The site considered here, on a YrhA family protein from Gammaproteobacteria, mixes greasy side chains with charged ones, most of them acidic. An antibody has to cover the nonpolar surface without burying charges that have no partner. All structures and binding outcomes below are computed by a model, and none is measured.

Target sequence: MINDLIGKIRVTANRWGEVLEPEASKVELQGFTEKFKTKFGLEVPIQYEIFLKLVNGLEFNGLIIYGTKNSDNDPDASMLDIFEMNKIFNDSLMFNRLNVIAIGEDSSGLITYDKDTKKFQYRDRIGLDRVEQFSSFDEMLSVEIEKVI

Starting antibody Fv: VH: DVQLQESGPSLVKPSQTLSLTCSVTGDSVTSDFWSWIRKFPGNRLEYMGYVNKDGITYYNPSLKSRISITRDTSKNQYYLDLNSVTTEDTATYYCANQSYYYWGQGTLVTVSA VL: DIVLTQSPATLSVTPGNSVSLSCRASQSRSTVMHWYQQKSHESPRLLIKYTDERLSGIPSRFRGRGRGTRFRLSINSVETEDFGMYFCQQVFLDYFTFGGGTKLEIK

This is the structural model for those sequences.
Amino acid sequence: MINDLIGKIRVTANRWGEVLEPEASKVELQGFTEKFKTKFGLEVPIQYEIFLKLVNGLEFNGLIIYGTKNSDNDPDASMLDIFEMNKIFNDSLMFNRLNVIAIGEDSSGLITYDKDTKKFQYRDRIGLDRVEQFSSFDEMLSVEIEKVI
Amino acid sequence: DVQLQESGPSLVKPSQTLSLTCSVTGDSVTSDFWSWIRKFPGNRLEYMGYVNKDGITYYNPSLKSRISITRDTSKNQYYLDLNSVTTEDTATYYCANQSYYYWGQGTLVTVSA
Amino acid sequence: DIVLTQSPATLSVTPGNSVSLSCRASQSRSTVMHWYQQKSHESPRLLIKYTDERLSGIPSRFRGRGRGTRFRLSINSVETEDFGMYFCQQVFLDYFTFGGGTKLEIK
């Protein structure tokens, strides 16, 4: 399922002359898994790790899923990695009070991973109110990709 | 039909506390985020802060030491207190909901000796 | 702190012509932009939320776009009712900064 969705996006992006981020290397993922546990106190969600083995972060039609390292393809709109983005978000008192990890975003909201329930959530950008909840990363990604295809 | 209306004094002396009330009808103050915004002479808008559905507040860092936003769910109102005002706080004050779809009419508050 | 610079400060236009108002953010931080109209003696009115989502009841001649640090509000075929102040507002968590505004006036 995730392979098929990323494949569709890659075909569309290539048609426009854009190339998605390459997969995360084995060494990169090993370091990432350790850092993720140290910074967030949780194991990397298995389906998110599988996603990173296909594409190390995604930016497509306004949908952003954070990767293991910064992407500098566009200096005016560079995408930061999951650790830097969560550092920025945790400067916000409203975000900091939630027990969540930001996984991605679009123009209207943030995608978060709840540390307590292990569920993925789409939250309104202004108030961080939970708009939608998903049982898995794949379910979340499928819904969010359909909004931008 | 949601309506917001600001009320409070139109004149406040320097060093005093500016206190305003926003009365909300057509919705509950516990169902949305409720904001205060002000417009200075010269048409500059400044976002001041909000109180959210759970009663948690956010304040603009430029105002953080002087501002308080509270609410009374039984009266369906929320409030702005701005301490230690100066003439630089002269502005039209608006209350608004989170989507900024509903705004009050605004109330001009002049800070003058 | 993110600074929003709106340009031009004043835009004079003959009704029927099209215009584009600029809002530039000092930093790119997952920024989205709200756009407001304020006519004399009225409260601000939200026109566009989240950069490009027009509110119900806002005429289709209003269109928002942008990403990163560069955002624009376009008005196709300006009508006499469109004259007034236009403000952009950055929305990113605890950052709700307004731009300085653009005055749209009759030429």
């Amino acid at each position: 399922m995730i392979n098929d969705l990323i494949g569709k996006i890659r075909v569309t992006a290539n048609r426009w002359g854009e190339v998605l981020e390459p997969e995360a290397s084995k060494v990169e993922l090993q370091g990432f898994t350790e850092k993720f546990k140290t910074k967030f106190g949780l194991e990397v969600p298995i389906q998110y790790e599988i996603f990173l083995k296909l594409v190390n972060g995604l930016e497509f039609n306004g949908l952003i899923i954070y990767g293991t390292k910064n992407s500098d393809n566009d200096p005016d709109a560079s995408m930061l990695d999951i650790f830097e983005m969560n550092k920025i978000f945790n400067d916000s008192l409203m975000f900091n009070r939630l027990n969540v990890i930001a996984i991605g975003e679009d123009s209207s909201g943030l995608i978060t991973y709840d540390k307590d329930t292990k569920k993925f959530q789409y939250r309104d950008r202004i108030g961080l109110d939970r708009v939608e909840q998903f049982s898995s990363f794949d379910e979340m990604l499928s819904v969010e990709i359909e909004k931008v295809i | 039909d949601v309506q917001l209306q600001e009320s409070g004094p139109s004149l406040v002396k320097p060093s005093q506390t500016l206190s305003l009330t926003c009365s909300v009808t057509g919705d509950s103050v516990t169902s949305d985020f409720w904001s205060w915004i002000r417009k200075f002479p010269g048409n500059r808008l400044e976002y001041m802060g909000y109180v959210n559905k759970d009663g948690i507040t956010y304040y603009n860092p430029s105002l953080k030491s002087r501002i308080s936003i509270t609410r009374d769910t039984s009266k369906n109102q929320y409030y702005l207190d701005l301490n230690s005002v100066t003439t630089e706080d002269t502005a039209t004050y608006y209350c608004a909901n989170q989507s900024y779809y509903y705004w009050g009419q605004g109330t001009l508050v002049t800070v003058s000796a | 702190d993110i600074v929003l610079t709106q340009s031009p400060a004043t835009l004079s236009v003959t009704p029927g012509n099209s215009v584009s108002l600029s809002c530039r953010a000092s930093q790119s931080r997952s920024t989205v932009m709200h756009w407001y109209q304020q006519k004399s003696h009225e409260s601000p009115r939200l026109l566009i939320k989240y950069t490009d989502e027009r509110l119900s009841g806002i005429p289709s001649r209003f269109r928002g776009r942008g990403r990163g640090t560069r955002f624009r509000l376009s008005i196709n075929s300006v009508e006499t009712e469109d004259f007034g102040m236009y403000f952009c507002q950055q929305v990113f968590l605890d950052y709700f900064t307004f731009g300085g505004g653009t005055k749209l006036e009759i030429k």

Numbering runs sequentially along each chain and follows no antibody scheme. Each design is made from, and compared with, the best one so far, called the reference.

## Design 1: light-chain 28 and 50

Light-chain S28Q+Y50N is expected to reduce affinity. S28 in CDR-L1 has no stable target contact, whereas the Y50 ring in CDR-L2 rests against target S107, S108 and I126. Asparagine would cover less of that surface, a plausible cause, though the mutations are not separated and the model cannot place the variant reliably. The starting antibody remains the reference.

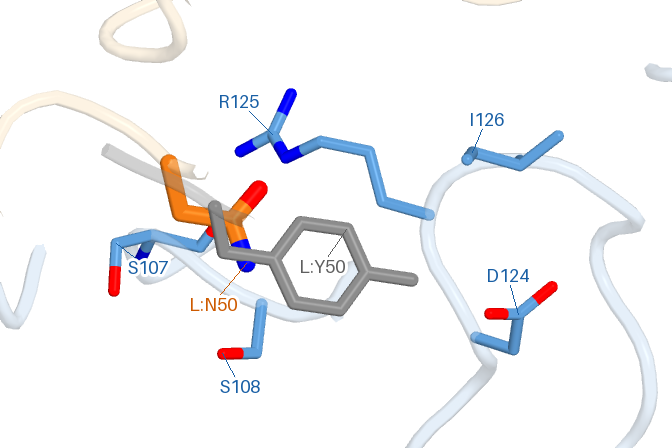
Light-chain Y50N near target S107, S108 and I126, with the old side chain gray, the new one orange and target residues blue. In every panel, a dashed line is a polar contact in that particular model; the text counts only contacts that most of the models share.

## Design 2: heavy-chain 56

Heavy-chain I56P is predicted to be deleterious and is dropped. I56 in CDR-H2 lies against target R97, whose long side chain offers a nonpolar flank. Proline has less reach and restricts the backbone, and either could matter, but the variant's pose is too uncertain to tell.

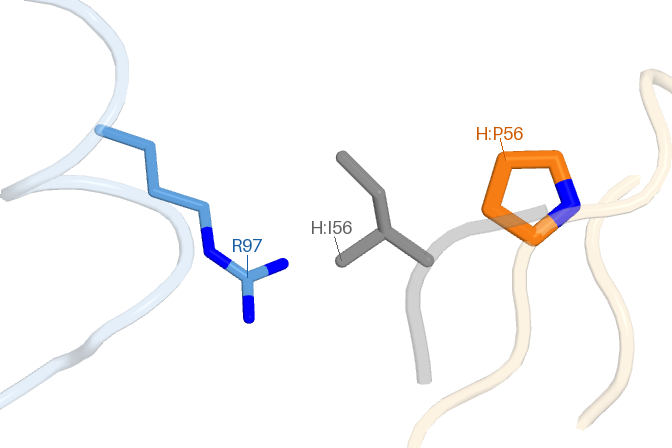
Heavy-chain I56P beside target R97.

## Design 3: light-chain 50 and 94

Light-chain Y50G+D94A gives a much poorer predicted binder, with no dependable pose. Glycine removes the ring that covers target S107, S108 and I126. Alanine removes the CDR-L3 carboxylate that hydrogen-bonds to target S92 and the backbone of target L93. Both losses may contribute, and neither mutation is kept.

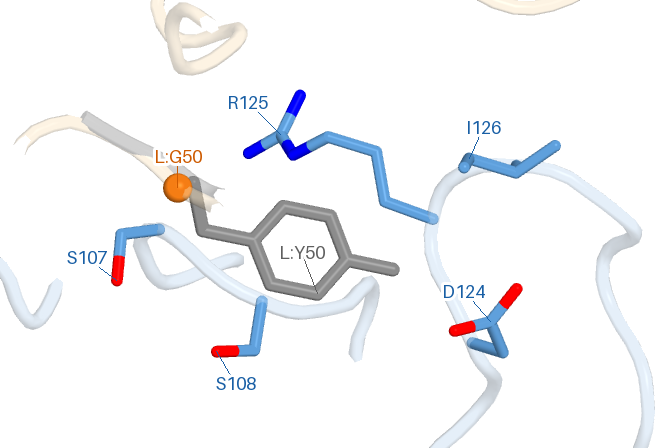
Light-chain Y50G, laid onto the reference pose, near target S107, S108 and I126.

## Design 4: light-chain 28 and 96

With light-chain S28G+F96W, the antibody is less likely to bind, by the model. F96 in CDR-L3 touches target I126, and tryptophan may be too bulky there. Glycine could also loosen CDR-L1, even though S28 makes no lasting contact. No clear pose emerges to distinguish these ideas, and the reference stands.

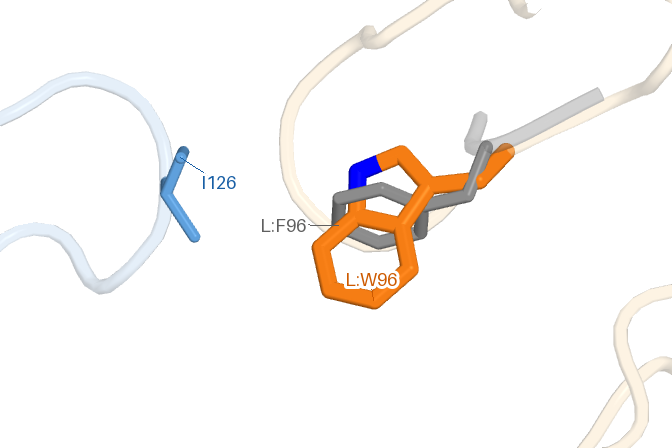
Light-chain F96W beside target I126.

## Design 5: heavy-chain 56 and 98

Heavy-chain I56Y+Q98K is expected to enhance affinity. Q98 in CDR-H3 hydrogen-bonds to target D124 and leans on target I126. Lysine keeps that packing and forms salt bridges with target D124 and D129, so its carbon chain and charged tip each find a suitable partner. Y56 only grazes target R97. The contacts point to lysine as the likelier contributor, but the mutations arrive together, and both enter the new reference.

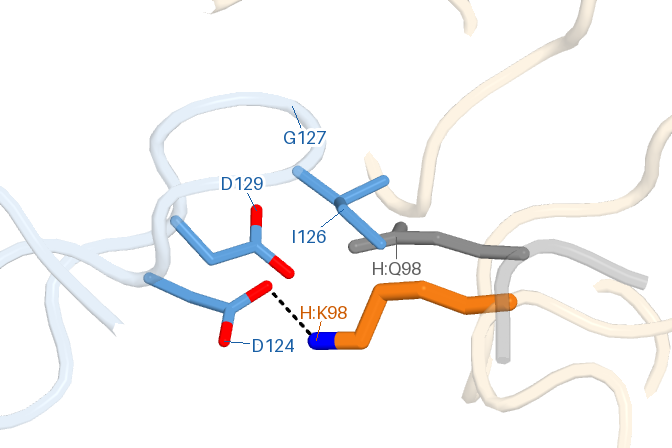
Heavy-chain Q98K among target D124, I126, G127 and D129.

## Design 6: heavy-chain 98 and light-chain 92

Heavy-chain K98W + light-chain F92M is predicted to be very harmful. Tryptophan cannot replace the lysine's salt bridges and would bring a large neutral ring toward target D124 and D129. In CDR-L3, flexible methionine replaces the ring lying against target I88 and F89. The variant has no trustworthy pose, so the blame cannot be divided, and both mutations are discarded.

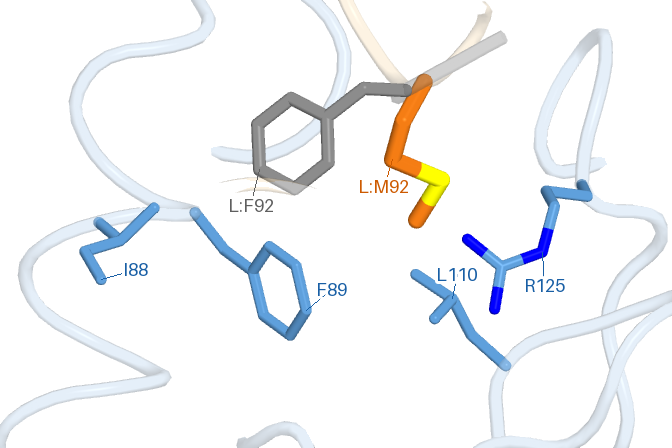
Light-chain F92M near target I88, F89, L110 and R125.

## Design 7: heavy-chain 56

Heavy-chain Y56F is predicted to be neutral. Phenylalanine sits more fully against target R97 than tyrosine does, yet brings no clear benefit. The hydroxyl therefore appears dispensable, and either ring seems acceptable. The reference keeps Y56.

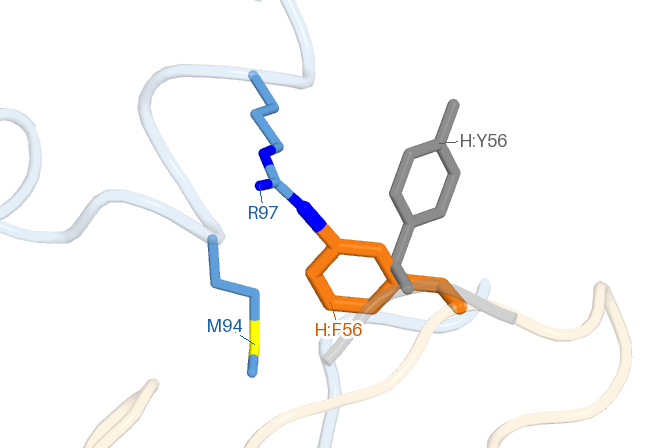
Heavy-chain Y56F near target M94 and R97.

## Design 8: light-chain 50 and 95

Light-chain Y50N+Y95R makes a poorer predicted binder and is set aside. In this reference, Y50 covers target S107, S108 and R125, while Y95 in CDR-L3 just brushes target D91. Arginine might in principle pair with that acid, but the model finds no convincing pose. Y50N now recurs with a different partner and a similar result, which strengthens the suspicion that the ring matters.

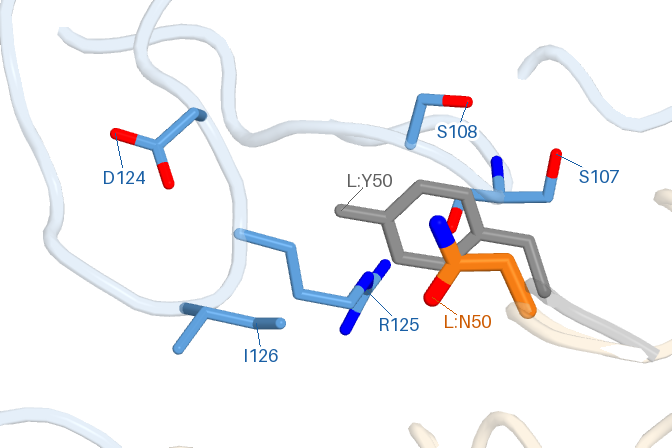
Light-chain Y50N near target S107, S108 and R125.

## Design 9: heavy-chain 52 and 100

Heavy-chain N52D+Y100F is predicted to be beneficial. N52 in CDR-H2 has no steady partner, but the similarly sized aspartate forms a salt bridge with target R97. Neither ring at position 100 in CDR-H3 makes a consistent target contact here, and heavy-chain K98 loses its bridge to target D124. The new charge pair is the most visible explanation, though Y100F could act indirectly. Both mutations are carried forward.

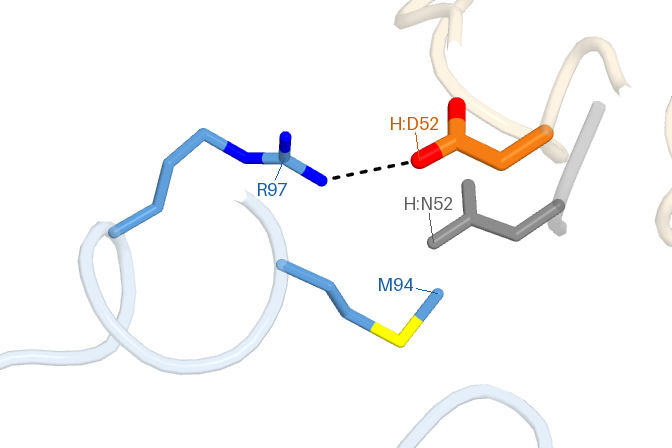
Heavy-chain N52D near target M94 and R97.

## Design 10: light-chain 29

Light-chain R29I is expected to lower affinity. R29 in CDR-L1 lies along target I88, and isoleucine, although more hydrophobic, fails to hold that contact. Neighboring light-chain S30 also loses its hydrogen bonds to target R125 and its contact with target F89, suggesting that the arginine helps seat the loop. Gains elsewhere, including heavy-chain K98 pairing with target D124 again, do not compensate. R29 stays.

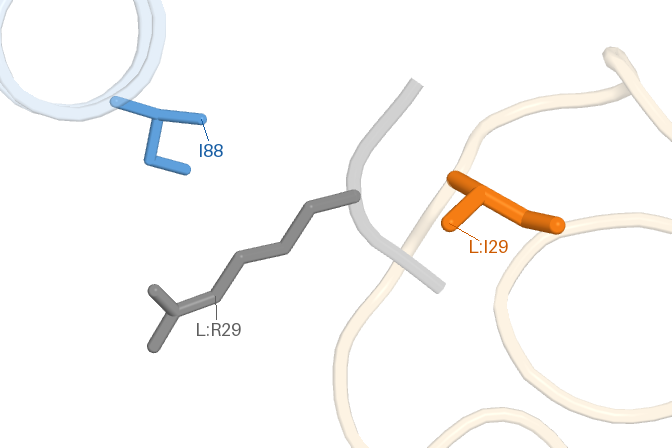
Light-chain R29I beside target I88.

## Design 11: heavy-chain 33

Heavy-chain F33L is predicted to be helpful and joins the reference. F33 in CDR-H1 by now only skims target G127, and leucine lightly touches target M94 and G127. Elsewhere, heavy-chain K98 regains its salt bridge with target D124, while light-chain Y50 loses contact with target I126. The smaller side chain may let its neighbors settle, but its own contacts do little to explain the gain.

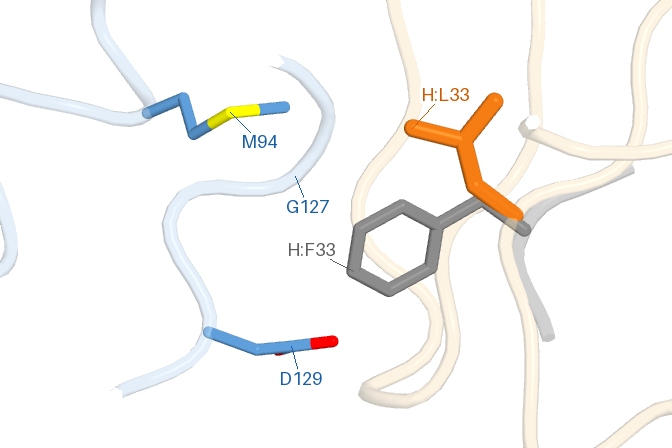
Heavy-chain F33L near target M94, G127 and D129.

## Design 12: light-chain 93

Light-chain L93I is predicted to be harmless but no improvement, so leucine is retained. This CDR-L3 leucine meets target F89, S92 and L128. Isoleucine keeps those neighbors and also reaches target M94, F95 and L110. The patch seems to accept either aliphatic shape, and touching more residues need not raise predicted affinity.

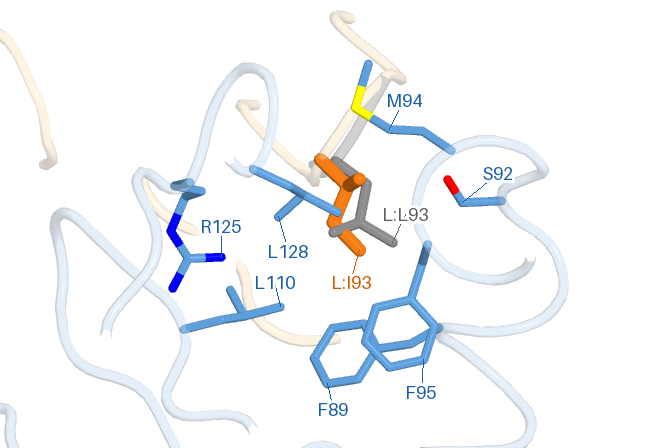
Light-chain L93I among target F89, S92, M94, F95, L110 and L128.

## Design 13: light-chain 50 and 93

Light-chain Y50K+L93R leaves the antibody far less likely to bind, by the model, and is rejected. Lysine replaces the ring against target S107, S108 and R125, possibly repelling that arginine. R93 would carry a charge into the largely nonpolar patch around target F89 and L128. Both explanations are inferences from the reference, since the variant has no well-defined pose.

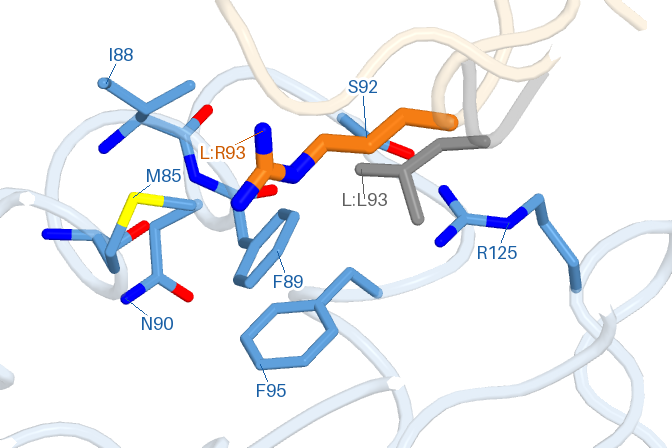
Light-chain L93R, laid onto the reference pose, near target I88, F89, S92 and F95.

## Design 14: heavy-chain 50 and 56

Heavy-chain Y50W+Y56R is expected to reduce affinity. At position 50 in CDR-H2, tryptophan contacts target M94 just as tyrosine does. R56 still lies against target R97, but now places one positive charge beside another. Repulsion is the likelier cause, although the bulkier tryptophan cannot be cleared. Both tyrosines remain.

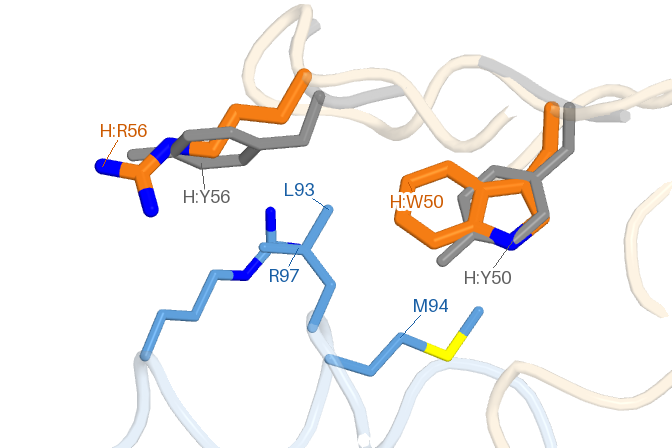
Heavy-chain Y50W+Y56R near target L93, M94 and R97.

## Design 15: light-chain 94

Light-chain D94E yields a better predicted binder, which becomes the reference. Before the mutation, D94 hydrogen-bonds to target S92 and touches target M94. Glutamate keeps both interactions, fits more closely against S92 and recovers the hydrogen bond to the target L93 backbone seen at the start. The extra methylene probably supplies useful reach with the same charge. Heavy-chain K98 also gains a hydrogen bond to the target I126 backbone, while light-chain L93 slips away from target L128.

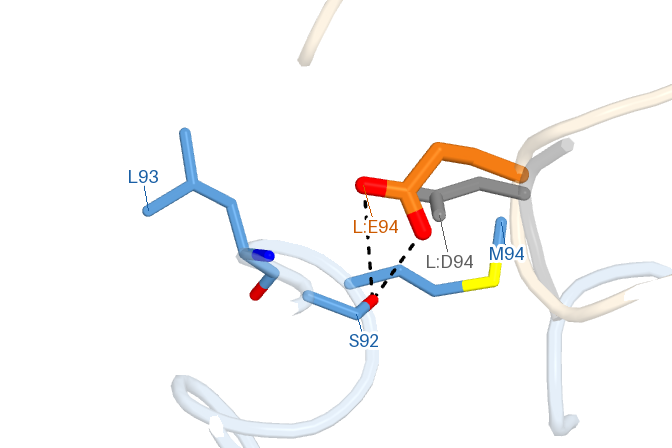
Light-chain D94E beside target S92, L93 and M94.

## Design 16: light-chain 29

In this new background, light-chain R29I is predicted to be strongly deleterious. R29 now stretches across target L80, M85 and I88, and isoleucine holds none of them. Light-chain S30 again loses target F89 and a backbone hydrogen bond with target R125, and heavy-chain K98 loses its hydrogen bond to the target I126 backbone, despite small gains elsewhere. The larger penalty may reflect the broader surface that arginine now covers. The reference is unchanged.

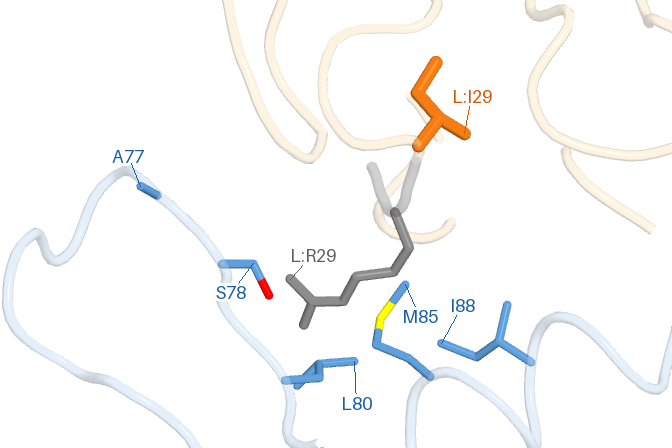
Light-chain R29I near target L80, M85 and I88.

## Design 17: light-chain 91 and 96

Light-chain V91I+F96Y is expected to enhance affinity, and both mutations are kept. In CDR-L3, isoleucine preserves the valine's contact with target I126 while adding a little nonpolar bulk. Y96 trades the phenylalanine's contact with I126 for a hydrogen bond to the target G127 backbone. The two may complement each other, but their separate effects are unknown.

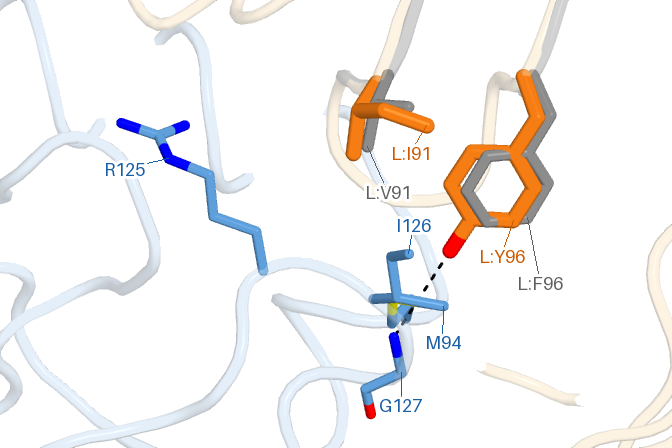
Light-chain V91I+F96Y near target I126 and G127.

## What the predictions favor

Design 17 is the best overall, a far better predicted binder than the start, with a confidently modelled interface. It carries heavy-chain F33L+N52D+I56Y+Q98K+Y100F and light-chain V91I+D94E+F96Y.

Final antibody Fv: VH: DVQLQESGPSLVKPSQTLSLTCSVTGDSVTSDLWSWIRKFPGNRLEYMGYVDKDGYTYYNPSLKSRISITRDTSKNQYYLDLNSVTTEDTATYYCANKSFYYWGQGTLVTVSA VL: DIVLTQSPATLSVTPGNSVSLSCRASQSRSTVMHWYQQKSHESPRLLIKYTDERLSGIPSRFRGRGRGTRFRLSINSVETEDFGMYFCQQIFLEYYTFGGGTKLEIK

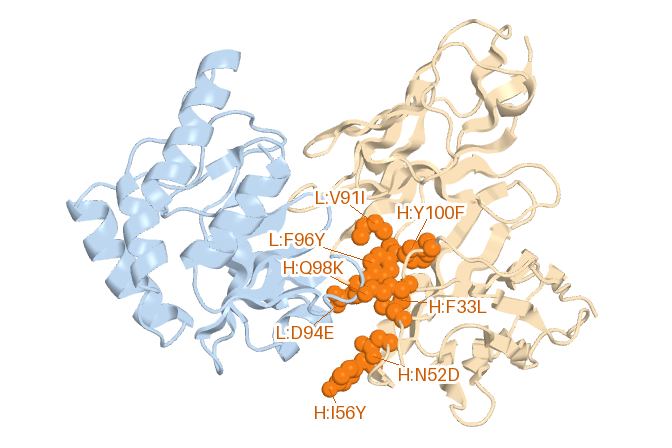
The whole final complex, with the target pale blue, the binder pale orange and side chains that differ from the start as orange spheres.

The predictions favor charges matched to local partners: lysine at heavy-chain 98 for target D124 and D129, and aspartate at heavy-chain 52 for target R97, with a neutral ring alongside at heavy-chain 56. Heavy-chain K53 and the light-chain framework residues R67 and R70 pair with further target acids, though they are never varied.

Nonpolar cover comes from light-chain I91 and heavy-chain F100 on target I126, leucine or isoleucine at light-chain 93 near target F89, and the light-chain Y50 ring over target S107, S108 and R125. Hydrogen bonds come from light-chain S30 to target E105 and R125, Y96 to the target G127 backbone, and E94 to target S92 and the target L93 backbone. The firmest evidence comes from single mutations, which favor leucine at heavy-chain 33, glutamate at light-chain 94 and the long arginine at light-chain 29.

The predictions argue against isoleucine at light-chain 29 and proline at heavy-chain 56. From paired mutations, and so less certainly, they also discourage removing the light-chain Y50 ring or the light-chain 94 acid, placing tryptophan at heavy-chain 98 or light-chain 96, and putting positive charge beside target R97 or into the patch around target F89.